Substitutions in a nanobody designed against a TfoX N-terminal domain-containing protein

Target, a TfoX N-terminal domain-containing protein from the Terrabacteria group: MNGDGSALADRVRALLTAHSTREVPMFGGLSFMVDEKMVVSVRPGAELLAHVDPERSPHLVTLPGARPAEMGAGRAMGPGWISVSADVIEDDERLAFWVGEAVEYVGNR

Starting nanobody: AVQLQASGGGFVQPGGSLRLSCAASGFKVRLLSVGWFRQAPGKEREFVSYIYNFDNSTYYEDSVKGRFTISRDNSKNTVYLQMNSLRAEDTATYYCAATLYRSGYPNPERYIYWGQGTQVTVSS

Predicted structure:
Amino acid sequence: MNGDGSALADRVRALLTAHSTREVPMFGGLSFMVDEKMVVSVRPGAELLAHVDPERSPHLVTLPGARPAEMGAGRAMGPGWISVSADVIEDDERLAFWVGEAVEYVGNR
Amino acid sequence: AVQLQASGGGFVQPGGSLRLSCAASGFKVRLLSVGWFRQAPGKEREFVSYIYNFDNSTYYEDSVKGRFTISRDNSKNTVYLQMNSLRAEDTATYYCAATLYRSGYPNPERYIYWGQGTQVTVSS
Repeated sequence: MNGDGSALADRVRALLTAHSTREVPMFGGLSFMVDEKMVVSVRPGAELLAHVDPERSPHLVTLPGARPAEMGAGRAMGPGWISVSADVIEDDERLAFWVGEAVEYVGNR
Repeated sequence: AVQLQASGGGFVQPGGSLRLSCAASGFKVRLLSVGWFRQAPGKEREFVSYIYNFDNSTYYEDSVKGRFTISRDNSKNTVYLQMNSLRAEDTATYYCAATLYRSGYPNPERYIYWGQGTQVTVSS
């Protein structure tokens, strides 16, 4: 499934069409910036990295396909950094949920 | 392109009811949250009601609580505002709008797509 990340990037781009965004190679994938803050990154294998409110992280990490994000094997990125598995975000509602959480966090900072 | 169309407005006597519809095209209402705003002539646009798309949590401006009910029908790609016990001060043009934001819903700046308005007139 090479190219899965490209399809996911298109879907993220469509959700963000009304935002002023910039796309940057970062965090091992294509990162979407809103107000010069990273909201989500599309990683290899169509995994989504989301930067969300750290105070919501204890709840959000319990959701299907969510886990604390890592850089390289075993190195945690800290509260508010969540990886979401490709199979979960194949669902448009789940993708929109995670992008919305990240956009919410940027808009509140 | 994303479009929202508010409809169902009309003339009604005090104490009457109307149901407004917000029909979406270019997106699914299950993907974006929807709010209702209203604006009377010479007044600023004010928040009325909001429904969160993922868990159907609802929020209401204090003056409409208990009288208005927001709801969503995903199969019709439409959000509704049931307005009961209408008063003269409910007279306004009503607009629906969509947002990705879960909070900050009273603030029109957080809404990115806006529909054409529908006029509601409450008069004896």

The site centered on a target helix where acidic Asp92, Glu93, Glu101 and Glu104 flanked nonpolar Ala96 and Phe97, and it extended to the target segment from Ala14 to His19. The nanobody met it with all three binding loops, CDR1, CDR2 and CDR3. Numbering is sequential along each chain, not by an antibody scheme, and residues are the nanobody's unless assigned to the target.

All structures and binding outcomes here were computed; none was measured. Each variant was built on and compared with the reference, the best design up to that point.

The first variant combined p.Arg30Asn in CDR1 with p.Arg102Glu in CDR3. Arg30 had formed a salt bridge with target Glu93, and Arg102 with target Glu101. The predicted loss in binding was large. No reliable placement on the target emerged, plausibly because positive charge had been removed, and negative charge added, opposite an acidic helix.

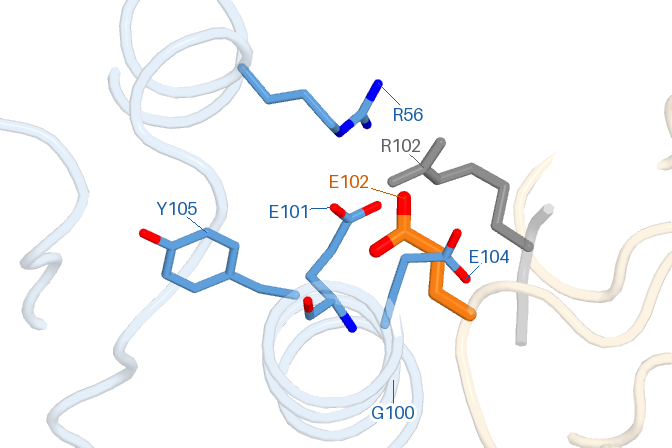
The p.Arg102Glu swap overlaid on the reference pose near target Arg56, Glu101 and Glu104, with the old side chain gray, the new orange and target residues blue. These views use one predicted model apiece and draw its polar contacts as dashes; some don't hold up in repeat predictions, and the text doesn't count them.

In CDR1, p.Val29Leu and p.Leu32Phe replaced residues with no sustained target contact. The pair gave a predicted gain and became the reference. Leu29 still made no lasting contact and Phe32 only grazed target Leu15, while salt bridges appeared from Lys28 to target Asp92 and from Arg110 to target Glu104. An indirect effect on loop position was possible, but neither swap could be credited alone.

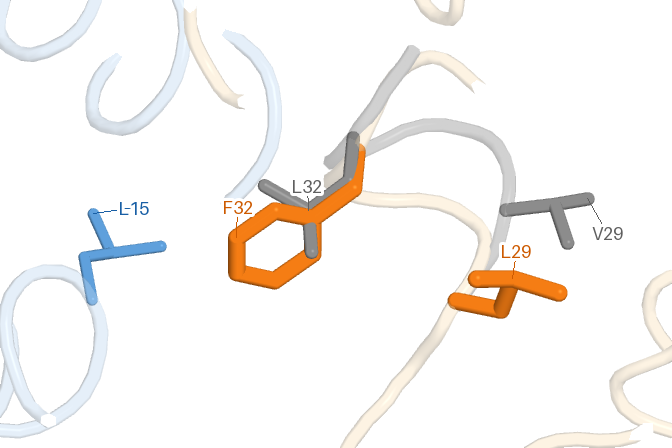
The p.Val29Leu and p.Leu32Phe swaps with target Leu15.

The CDR3 swap p.Ile112Ala shortened a side chain that had rested against target Ala18 and His19. It was carried forward with a predicted gain. Ala112 hardly reached those residues, but Tyr113 now hydrogen-bonded to the backbone of target Ala18 and Val2 met target Thr17. Less bulk may have let neighboring residues settle against this target loop.

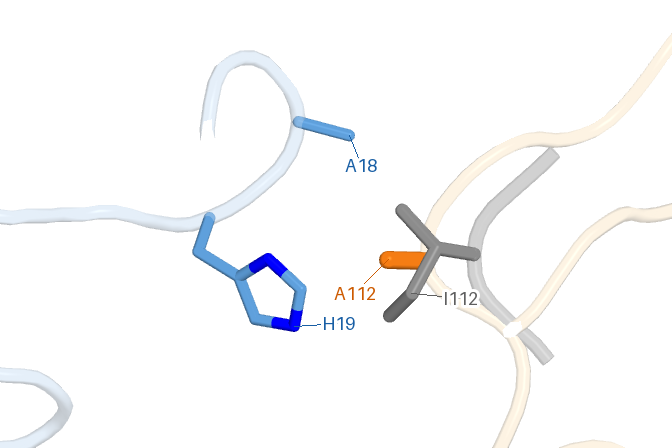
The p.Ile112Ala swap beside target Ala18 and His19.

In CDR2, p.Asn53Phe replaced a polar residue that had no persistent partner on the target. A predicted gain followed, and the swap was kept. The ring lay against target Glu93, Ala96 and Phe97, and Phe54 reached target Arg94, although the new Val2 and Tyr113 contacts lapsed. Covering the helix's nonpolar patch probably supplied the benefit.

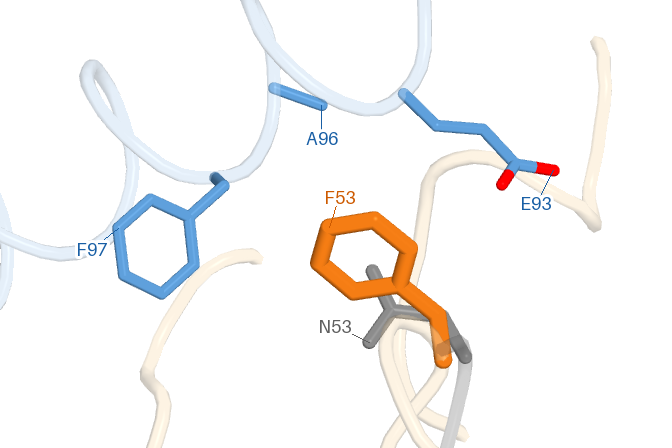
The p.Asn53Phe swap with target Glu93, Ala96 and Phe97.

The adjacent p.Tyr52Leu removed a ring that had only brushed target Phe97. The result was a predicted loss. Leu52 held no regular target contact, and so small a change at the interface did not readily explain the outcome; the tyrosine may have supported CDR2.

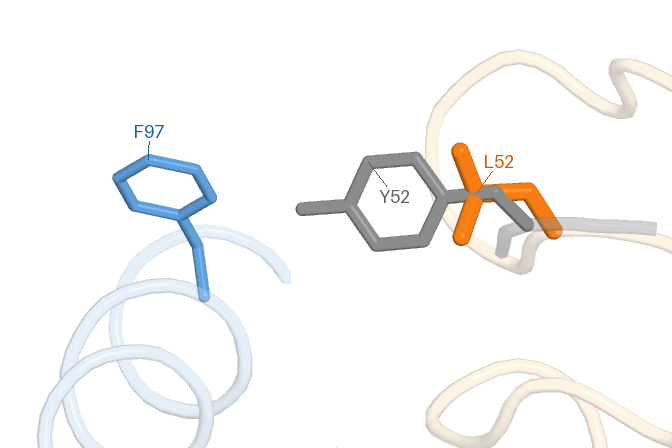
The p.Tyr52Leu swap near target Phe97.

Another variant paired p.Leu31Ile with p.Tyr101Ile. Leu31 in CDR1 had sat among target Leu15, Asp92, Glu93 and Ala96, and Tyr101 in CDR3 along target Val103, Glu104 and Gly107. Together the swaps brought a predicted loss. Ile31 kept the same partners, whereas Ile101 fell short of target Gly107 and Arg110 lost its salt bridge to target Glu104. Reduced reach at 101 or altered branching at 31 could have been responsible.

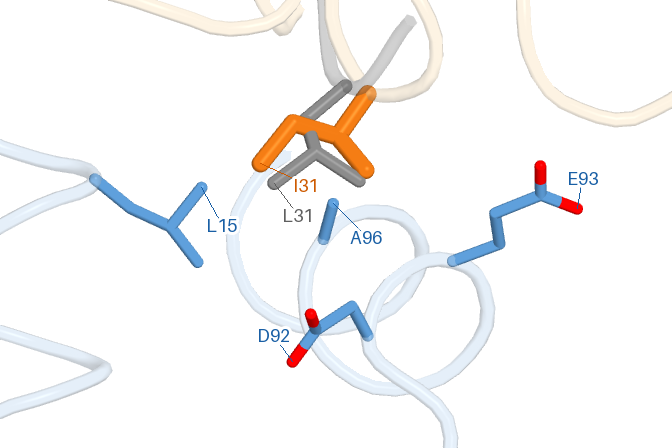
The p.Leu31Ile swap among target Leu15, Asp92, Glu93 and Ala96.

The swaps p.Leu31Lys and p.Phe54Arg put positive charges in place of that leucine and of a CDR2 ring touching target Glu93, Arg94 and Phe97. This variant showed a large predicted loss. Its binding position could not be modelled with confidence. Despite the nearby target acids, one or both sites probably needed a nonpolar side chain.

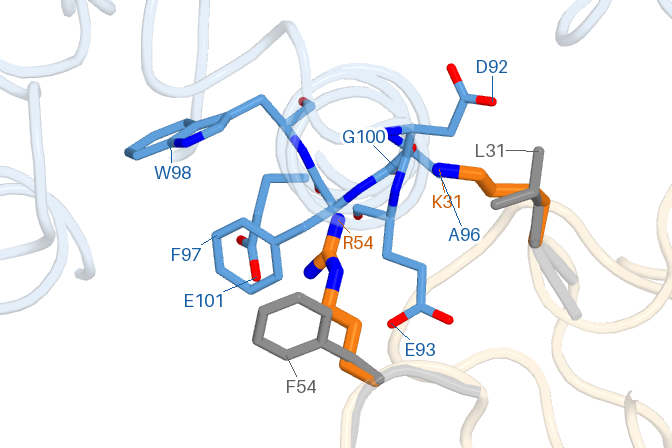
The p.Leu31Lys and p.Phe54Arg swaps overlaid on the reference pose near target Asp92, Glu93, Ala96 and Phe97.

With p.Phe53Val, a small branched residue replaced the ring covering target Glu93, Ala96 and Phe97. A loss was predicted. Val53, like the original asparagine, made no sustained contact, and Phe54 parted from target Arg94. The position appeared to need reach as well as hydrophobicity.

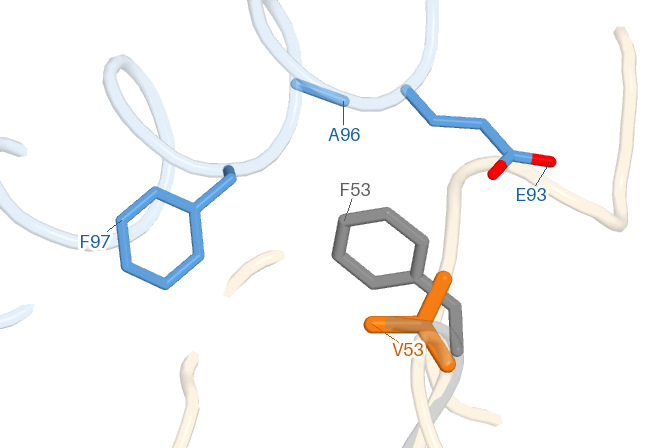
The p.Phe53Val swap with target Glu93, Ala96 and Phe97.

Next, p.Phe54Tyr added a hydroxyl to the ring lying against target Glu93, Arg94 and Phe97. Predicted binding was essentially unchanged, and Phe54 stayed in the reference. Tyr54 retained target Glu93 and Phe97, though not Arg94, suggesting that the shared ring did most of the work.

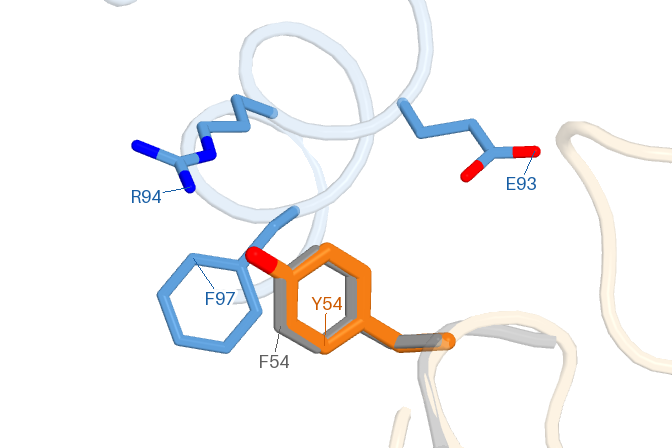
The p.Phe54Tyr swap beside target Glu93, Arg94 and Phe97.

The pair p.Leu31Gly and p.Ser103Gly removed the side chain spanning target Leu15 and the acidic helix, along with a CDR3 hydroxyl hydrogen-bonded to target Glu104. A large predicted loss resulted. Gly31 merely skimmed target Ala96, Gly103 kept only the backbone hydrogen bond to target Glu104, and Arg30 lost a salt bridge to target Asp92. Lost packing, lost polar bonds and glycine's flexibility could all have contributed.

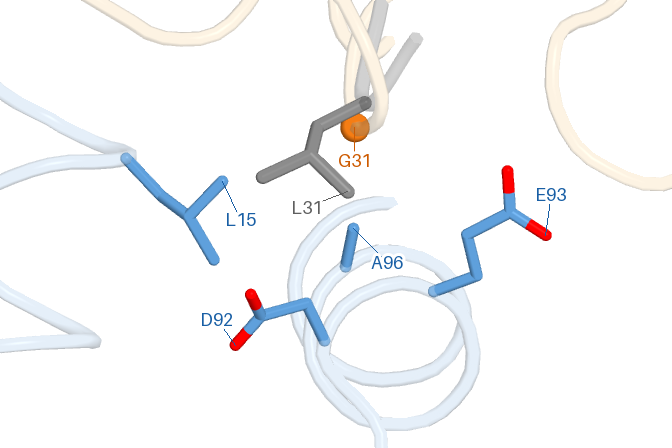
The p.Leu31Gly swap among target Leu15, Asp92, Glu93 and Ala96.

On its own, p.Ser103Trp replaced the serine that engaged target Glu104 through both side chain and backbone. The outcome was a predicted loss. Trp103 preserved the backbone bond and leaned on the glutamate, which apparently did not make up for the hydroxyl's hydrogen bond.

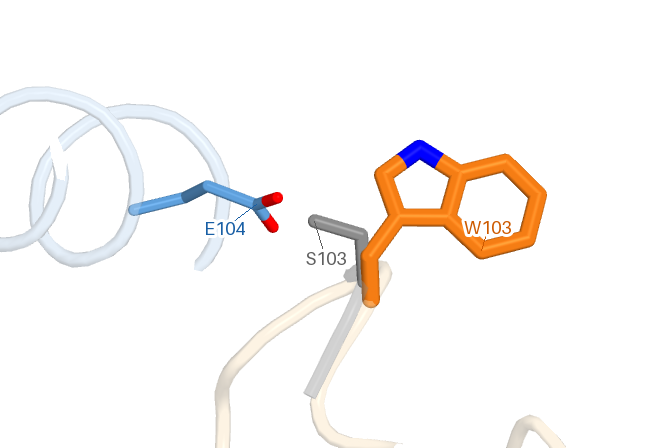
The p.Ser103Trp swap with target Glu104.

Back in CDR1, p.Phe32Ile replaced a ring that by then rested on target Leu15. With a predicted gain, this variant became the reference. Ile32 had no lasting target contact, but Phe27 took over at target Leu15, Arg102 added a salt bridge to target Glu104, and Tyr113 regained its bond to the backbone of target Ala18. Other contacts lapsed, including the Lys28 salt bridge, so the benefit probably came from a wider resettling of the loops.

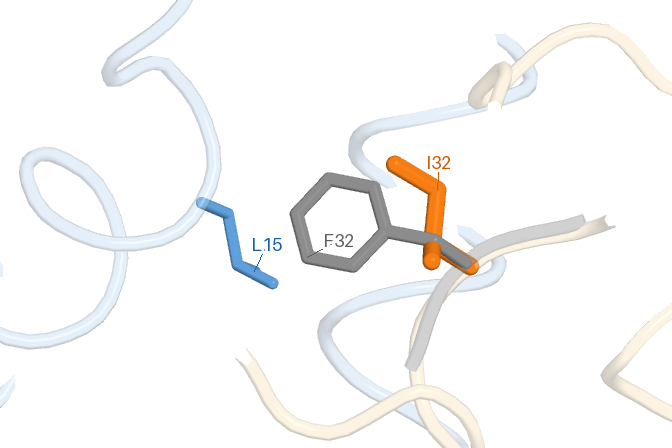
The p.Phe32Ile swap near target Leu15.

The swap p.Tyr101Phe took the hydroxyl from a ring in contact with target Glu104 and Gly107. It produced a predicted loss. Phe101 kept these partners and added target Val103, so its own contacts did not explain the result. The disappearance of the salt bridge between Arg102 and target Glu104 may have mattered.

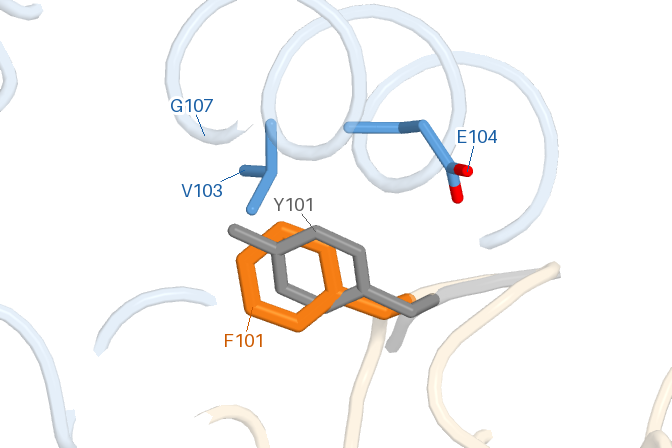
The p.Tyr101Phe swap along target Val103, Glu104 and Gly107.

In CDR2, p.Phe54Ile put a branched aliphatic residue where the ring had met target Glu93, Arg94 and Phe97. Here a large loss was predicted. Ile54 reached only target Phe97. Since tyrosine had been tolerated, the site seemed to require a broad aromatic face.

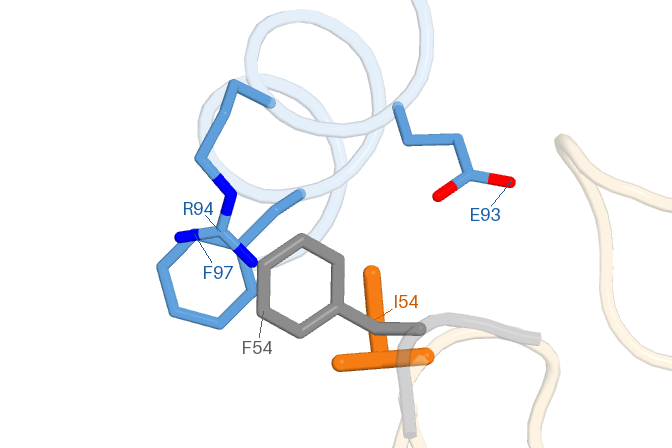
The p.Phe54Ile swap beside target Glu93, Arg94 and Phe97.

In CDR3, p.Leu100Ile moved the branch point of a residue in light contact with target Leu15, Leu16, His19, Gly100 and Val103. This gave a predicted loss. Ile100 sat more firmly against target His19 and Val103, while the salt bridge to target Glu104 passed from Arg102 to Arg110. Branching near the backbone may have shifted the loop unfavorably.

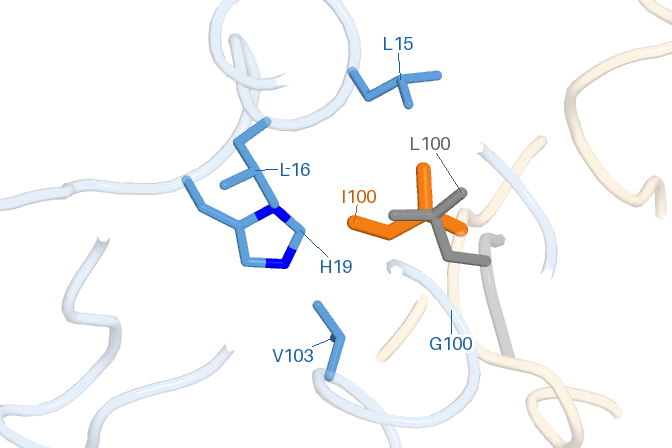
The p.Leu100Ile swap among target Leu15, Leu16, His19, Gly100 and Val103.

The swap p.Arg102Phe removed a charge that paired with target Glu101 and Glu104 but also lay near positively charged target Arg56. The variant returned a large predicted loss. Phe102 touched the same residues and kept the backbone hydrogen bond to target Glu104, but could form no salt bridges. Those attractions likely outweighed any repulsion from target Arg56.

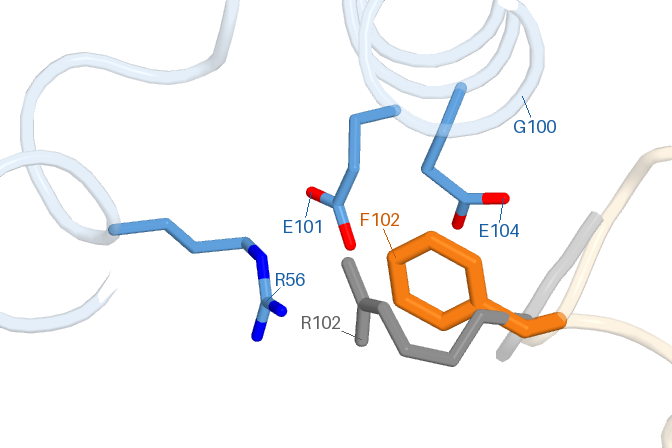
The p.Arg102Phe swap with target Arg56, Glu101 and Glu104.

With p.Tyr101Arg, a flexible cation replaced the ring beside target Glu104 and Gly107. A predicted loss followed. Arg101 formed a salt bridge with target Glu104 and a hydrogen bond with target Asn108, while Arg102 and Arg110, respectively, lost those same interactions. The new arginine seemed to compete with its neighbors for partners.

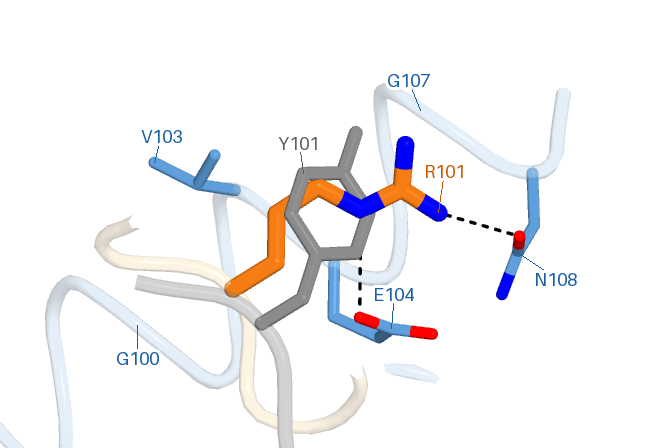
The p.Tyr101Arg swap along target Val103, Glu104, Gly107 and Asn108.

The best design carried p.Val29Leu, p.Leu32Ile, p.Asn53Phe and p.Ile112Ala relative to the start, with a large predicted gain overall and a confidently modelled interface.

Final nanobody: AVQLQASGGGFVQPGGSLRLSCAASGFKLRLISVGWFRQAPGKEREFVSYIYFFDNSTYYEDSVKGRFTISRDNSKNTVYLQMNSLRAEDTATYYCAATLYRSGYPNPERYAYWGQGTQVTVSS

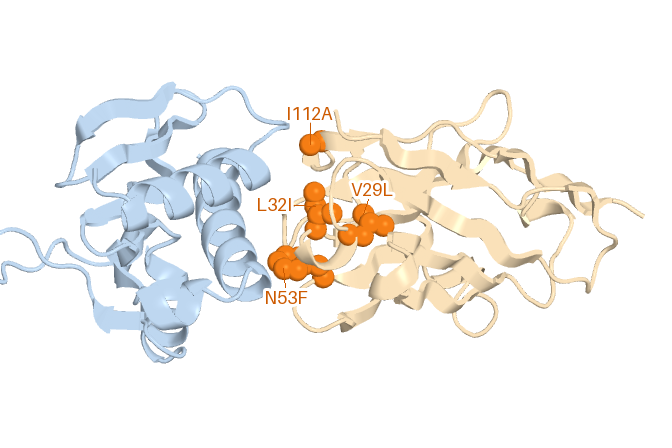
The final complex, with the target pale blue, the nanobody pale orange and side chains differing from the start as orange spheres.

Against this target, the predictions favored nonpolar cover around target Ala96 and Phe97, flanked by polar partners for the acids. The cover came from Leu31, Phe53 and an aromatic ring, Phe or Tyr, at 54. Arg102 paired with target Glu101 and Glu104, Ser103 offered a small hydrogen-bonding side chain, and Arg30 faced target Asp92 and Glu93, although positions 30 and 31 were changed only in combination with others. Around this core, the predictions preferred Tyr52, Leu100 and Tyr101, isoleucine over phenylalanine at 32, and a small residue at 112. They argued against removing the charge at 102, losing the rings at 52 to 54, placing tryptophan at 103, or adding positive charges simply because the site was acidic.